# Substitutions in a minibinder against a HepT family toxin

The target was a HepT family RNase toxin of a type VII toxin-antitoxin system from Gammaproteobacteria.

Target sequence: MLDAYLDNLVEHSLECLQLLNEISLLASKGTLTKIEQSAAERQLQVLTEAAIGIAKHWVKQQQGSAPADAYSSFEKLSQLGLLTAEELGQWRKIIGLRNALVHDYLNFSREVLQQVLTQRHYLQVFDFIQQAVLALRSEP

Starting binder sequence: MTEEEREKLEEILETLRKYQTQIFLAIYRLQKNGGDKEIIRKLMKLYESYQEAIKIVEEILESN

All structures and effects on binding were predicted computationally, and none was measured.

## p.Phe24Asp/p.Lys32Arg

In the starting binder, Phe24 rested against target Val10, Gln130, Val133 and Leu134, and Lys32 formed a salt bridge with target Asp7. The mutant was predicted to diminish binding severely. No reliable complex emerged, plausibly because aspartate put a charge into a largely hydrophobic patch.

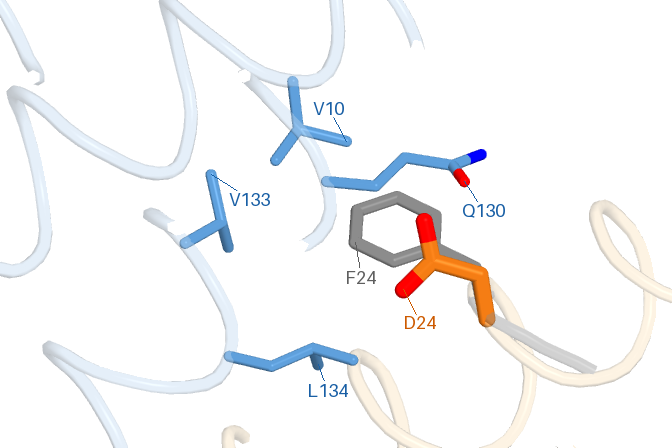
The p.Phe24Asp substitution overlaid on the parent pose, with the old side chain gray, the new one orange, and target Val10, Gln130, Val133 and Leu134 blue. Dashes in these pictures mark polar contacts in a single prediction; only those that persist from model to model count as bonds in the text.

## p.Phe24Leu/p.Lys32Arg

Leucine replaced the binder's Phe24 ring on the same patch, again with arginine in place of the lysine facing target Asp7. This pair came out far behind in the prediction and had no convincing docked position. Hydrophobicity alone may not have been enough at position 24, although the shared p.Lys32Arg could have contributed both times.

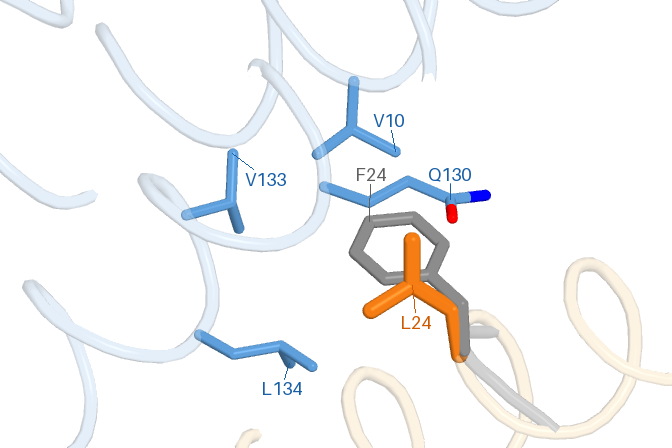
The p.Phe24Leu substitution on the parent pose, beside target Val10, Gln130, Val133 and Leu134.

## p.Thr21Ile/p.Gln31Phe

Binder Thr21 only grazed target Leu14, Phe126 and Gln130, while Gln31 touched target Arg137 and hydrogen-bonded to Ser138. Together the substitutions were predicted to boost binding, and the mutant became the parent sequence.

Ile21 settled against target Phe126, and Phe31 lay along target Arg137 and Ser138. Binder Arg17 lost its salt bridge to target Asp127 and sat near the like-charged target Arg120. Added nonpolar packing at one or both sites probably outweighed that cost.

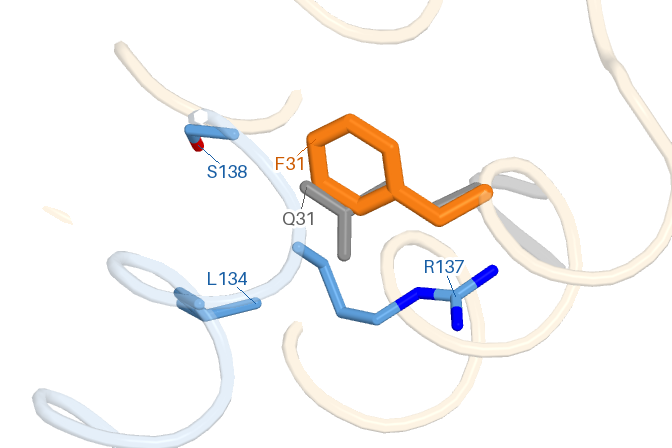
The p.Gln31Phe substitution near target Leu134, Arg137 and Ser138.

## p.Lys8Ile/p.Phe31Arg

Binder Lys8 had no lasting contact with the target, whereas Phe31 touched target Arg137 and Ser138. The pair was predicted to be harmless but no improvement, so the parent sequence stayed. Arg31 kept both contacts and hydrogen-bonded to the target backbone at Leu134 and Arg137, which may have compensated for the missing ring.

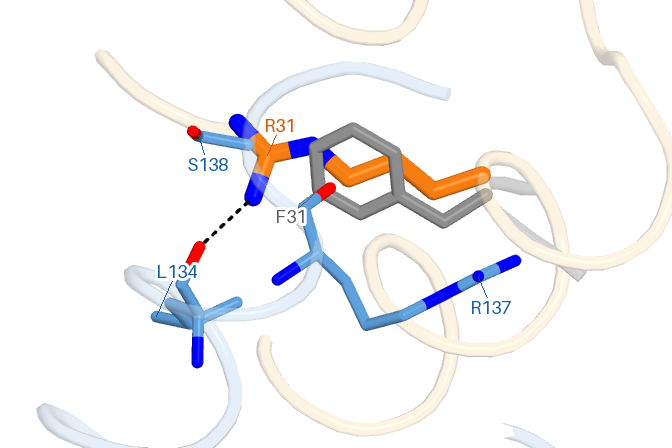
The p.Phe31Arg substitution beside target Leu134, Arg137 and Ser138.

## p.Phe31Tyr/p.Tyr47Thr

Binder Phe31 lay against target Arg137 and Ser138. Tyr47, on the binder's second helix, hydrogen-bonded to target Gln130 and leaned on Gln130 and Leu134. By the model, the mutant was much less likely to bind, and its placement was uncertain. Threonine was probably too short to replace Tyr47, though harm from the added hydroxyl at position 31 could not be excluded.

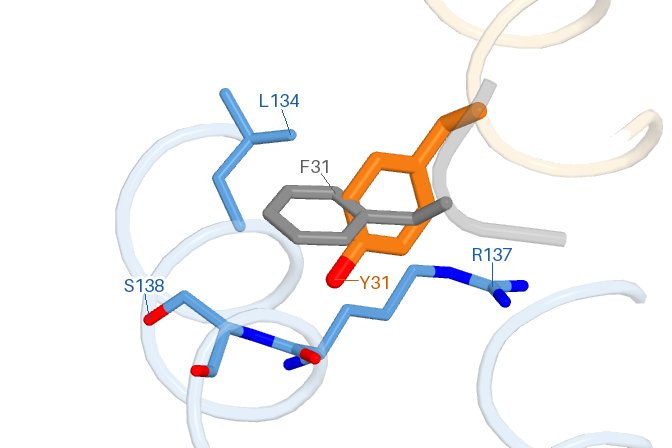
The p.Phe31Tyr substitution with target Leu134, Arg137 and Ser138.

## p.Leu25Arg/p.Tyr28Thr

Binder Leu25 touched target Leu14. Tyr28 spanned target Leu6, Asp7, Val10, Val133 and Arg137, hydrogen-bonding to the side chain and backbone of Asp7. Replacing both was predicted to be very harmful, leaving no dependable complex. A charged arginine facing target Leu14 was one plausible cause.

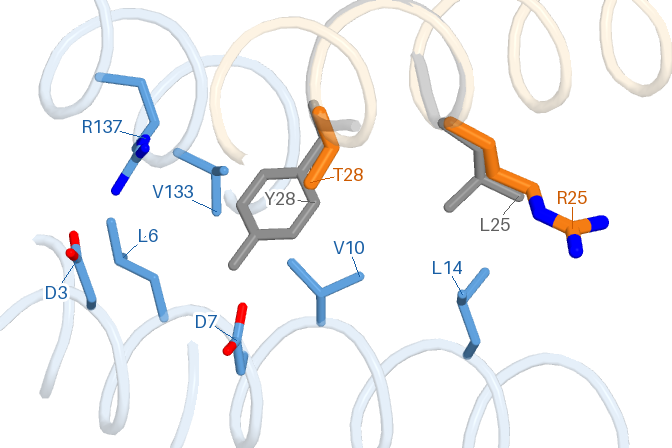
The p.Leu25Arg/p.Tyr28Thr pair on the parent pose, near target Asp7, Val10, Leu14 and Arg137.

## p.Leu25Pro/p.Tyr28Leu

The same binder residues, facing target Leu14 and the surface around Asp7, became proline and leucine. Predicted binding diminished sharply, and the binder could not be placed with confidence. Proline lacks the backbone NH that a helix needs, so it may have distorted the main contact helix.

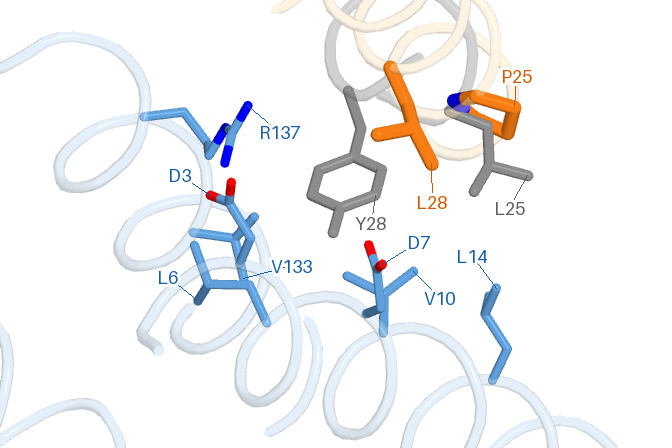
The p.Leu25Pro/p.Tyr28Leu pair on the parent pose, near target Asp7, Val10, Leu14 and Arg137.

## p.Thr15Ser/p.Tyr47Trp

Binder Thr15 made no consistent contact, while Tyr47 engaged target Gln130 and Leu134. The mutant came out ahead in the prediction, and both substitutions were carried forward.

Trp47 preserved those contacts, including the hydrogen bond to Gln130, and also reached target Gln131, although binder Met44 lost touch with target Leu134. Ser15 stayed out of contact. The likelier contributor was therefore the indole, which offered a broader surface while still donating a hydrogen bond.

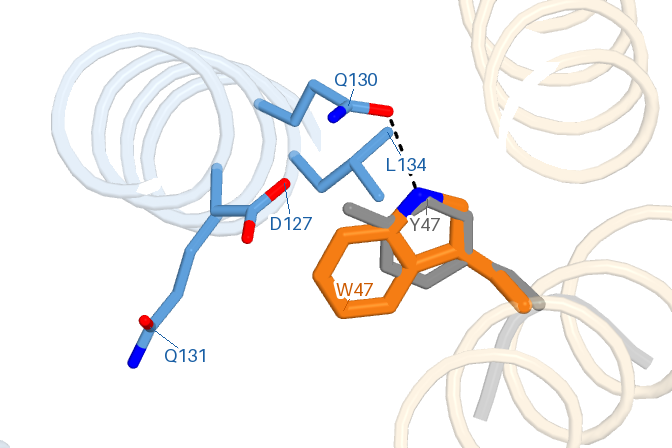
The p.Tyr47Trp substitution beside target Asp127, Gln130, Gln131 and Leu134.

## p.Arg17Val/p.Lys32Trp

Binder Arg17 rested on target Leu123 near the positive Arg120, and binder Lys32 paired with target Asp7. These substitutions were predicted to be strongly harmful, and no credible bound arrangement remained. Losing arginine's reach, lysine's salt bridge or both probably outweighed any relief from charge repulsion.

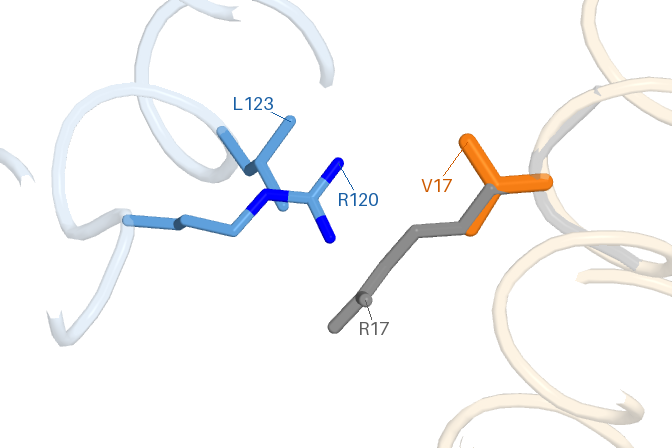
The p.Arg17Val substitution on the parent pose, with target Arg120 and Leu123.

## p.Leu13Tyr/p.Tyr28Gly

Binder Leu13 had no stable partner on the target. Tyr28 still hydrogen-bonded to target Asp7 and touched Leu6, Val10, Val133 and Arg137. The mutant was more likely to bind, by the model, and became the parent sequence.

Tyr13 only brushed target Arg120 and Leu123, and Gly28 scarcely reached target Arg137, so the local contacts did not explain the gain. Elsewhere, binder Arg17 regained its salt bridge to target Asp127, and binder Met44 returned to target Leu134. The helices may have seated better, and Tyr28 appeared dispensable despite its extensive contacts.

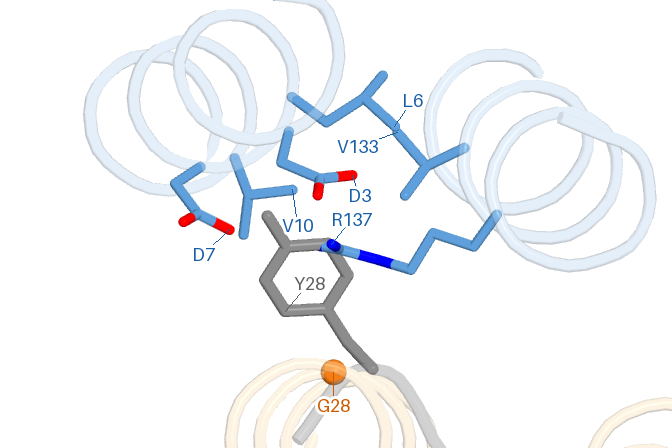
The p.Tyr28Gly substitution near target Leu6, Asp7, Val10, Val133 and Arg137.

## p.Arg17Phe/p.Phe31Ile

Binder Arg17 now touched target Leu123 and paired with Asp127, while Phe31 covered target Arg137 and Ser138. The prediction put this mutant far behind the parent sequence, with no trustworthy docking. Phenylalanine offered Asp127 no polar partner, and branched isoleucine may have fitted poorly where a flat ring had lain.

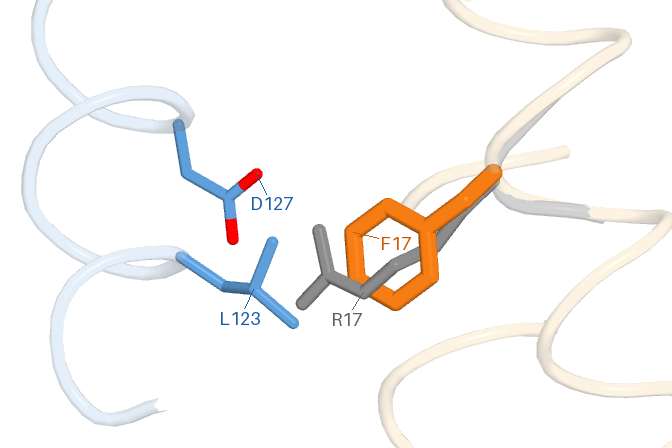
The p.Arg17Phe substitution on the parent pose, beside target Leu123 and Asp127.

## p.Arg17Tyr/p.Trp47Phe

Binder Arg17 engaged target Leu123 and Asp127, and Trp47 engaged target Gln130, Gln131 and Leu134. The mutant came out about level in the prediction and was not carried forward.

Tyr17 lay against target Leu123, Phe126 and Asp127 and hydrogen-bonded to Asp127, while binder Tyr13 gained contact with target Leu123. Phe47 still touched target Gln130 and Leu134 but lost the hydrogen bond and the Gln131 contact. Gains at one site may have offset losses at the other.

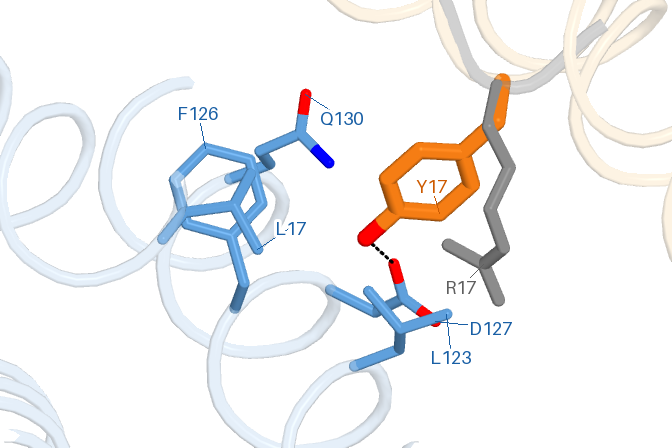
The p.Arg17Tyr substitution among target Leu123, Phe126 and Asp127.

## p.Phe24Ile/p.Phe31Ser

Binder Phe24 occupied the patch of target Val10, Gln130, Val133 and Leu134, and Phe31 met target Arg137 and Ser138. Removing both rings was predicted to diminish binding greatly.

The binder shifted. Ile24 lost target Val133, and both new residues made hydrogen bonds involving backbone atoms with target Arg137. Binder Arg17 moved from target Leu123 to Leu17 and Phe126, and binder Gln20 bonded to target Gln130. However, binder Glu14 lost its salt bridge to target Arg120, and binder Ile27 left target Leu134. The smaller side chains apparently could not maintain the original fit.

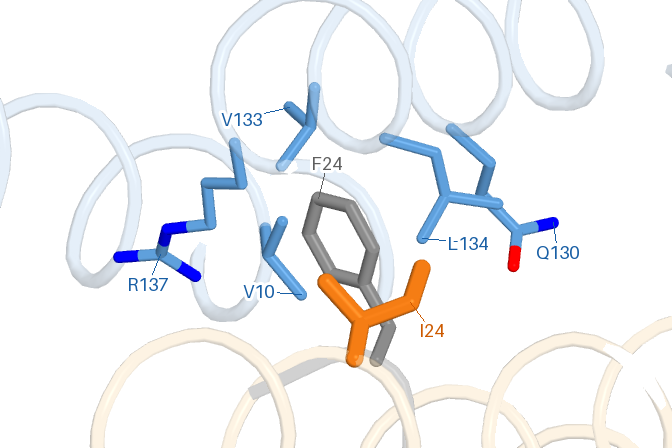
The p.Phe24Ile substitution, with the parent overlaid on the new pose, near target Val10, Gln130, Val133, Leu134 and Arg137.

## p.Phe31Glu/p.Trp47His

Binder Phe31 contacted target Arg137 and Ser138, and Trp47 spanned target Gln130, Gln131 and Leu134. By the model, this mutant was less likely to bind. Glu31 kept only Arg137, and His47 lost Gln131 but retained the Gln130 hydrogen bond. Reduced packing probably cost more than was recovered by a renewed salt bridge between binder Lys32 and target Asp7.

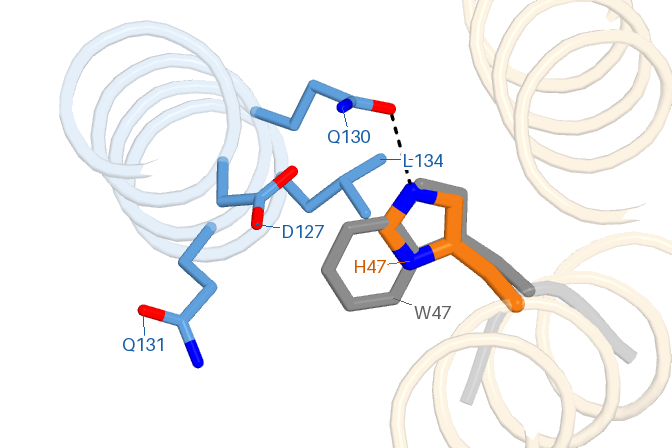
The p.Trp47His substitution beside target Asp127, Gln130, Gln131 and Leu134.

## p.Arg17Leu/p.Phe31Asp

Binder Arg17 met target Leu123 and Asp127, and farther along the helix Phe31 met target Arg137 and Ser138. The pair was predicted to be highly harmful. The binder moved, neither new residue held a steady contact, and binder Met44 left target Leu134. Leucine could not pair with Asp127, and aspartate was probably too short to replace the ring.

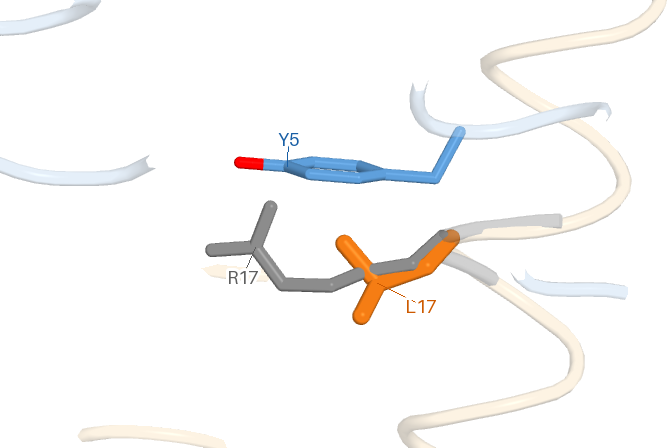
The p.Arg17Leu substitution, with the parent overlaid on the new pose and target Tyr5 shown.

## p.Ile21Tyr/p.Phe24Ser

Binder Ile21 rested on target Phe126, and Phe24 on target Val10, Gln130, Val133 and Leu134. This mutant fell far behind in the prediction and yielded no well-defined complex. Serine likely left the hydrophobic patch uncovered, while tyrosine may have crowded position 21.

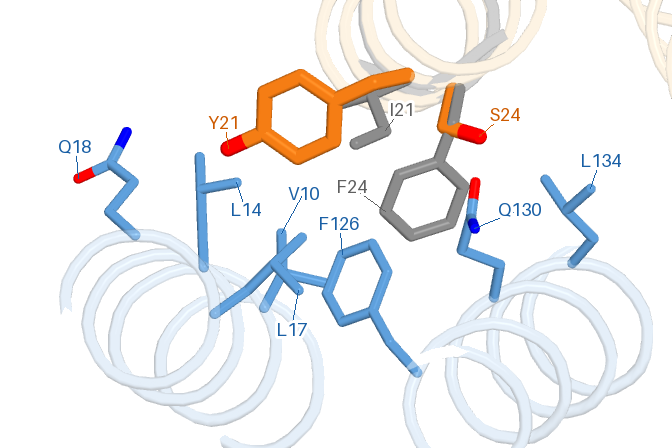
The p.Ile21Tyr/p.Phe24Ser pair on the parent pose, near target Val10, Leu14, Phe126, Gln130 and Leu134.

## The resulting design

The best design carried p.Leu13Tyr/p.Thr15Ser/p.Thr21Ile/p.Tyr28Gly/p.Gln31Phe/p.Tyr47Trp and came out far ahead of the starting binder, with a confidently predicted interface.

Final binder sequence: MTEEEREKLEEIYESLRKYQIQIFLAIGRLFKNGGDKEIIRKLMKLWESYQEAIKIVEEILESN

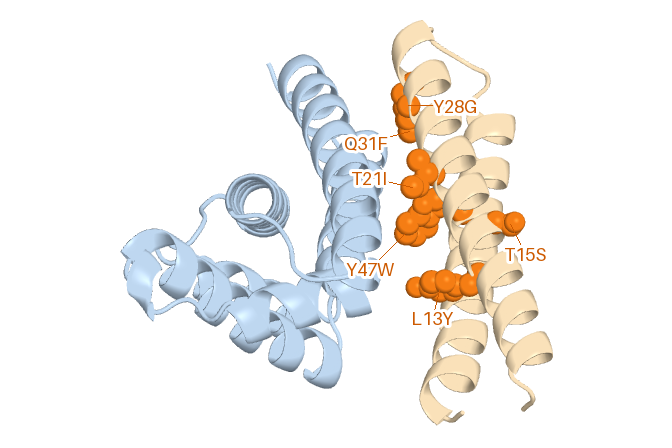
The final complex, with the target pale blue, the binder pale orange and side chains that differ from the start as orange spheres.

## What the predictions favored

Because substitutions came in pairs, preferences at single positions remained inferences. The predictions favored a hydrophobic face on the binder's first helix: Phe24 on target Val10, Gln130, Val133 and Leu134, flanked by Ile21 on target Phe126, Leu25 on target Leu14 and Ile27 on target Leu134. From the second helix, binder Met44 and Trp47 also converged on target Leu134, and position 47 did best with a large aromatic able to hydrogen-bond to target Gln130.

At one end, binder Glu14 paired with target Arg120, and position 17 suited a long side chain that could bond to target Asp127, such as arginine or tyrosine. At the other, position 31 suited phenylalanine or arginine lying along target Arg137 and Ser138. Binder position 28 needed no side chain in the final context.

The predictions argued against replacing binder Phe24, putting arginine or proline at 25, using purely nonpolar residues at 17, placing short or acidic ones at 31, or shrinking 47 to a small side chain.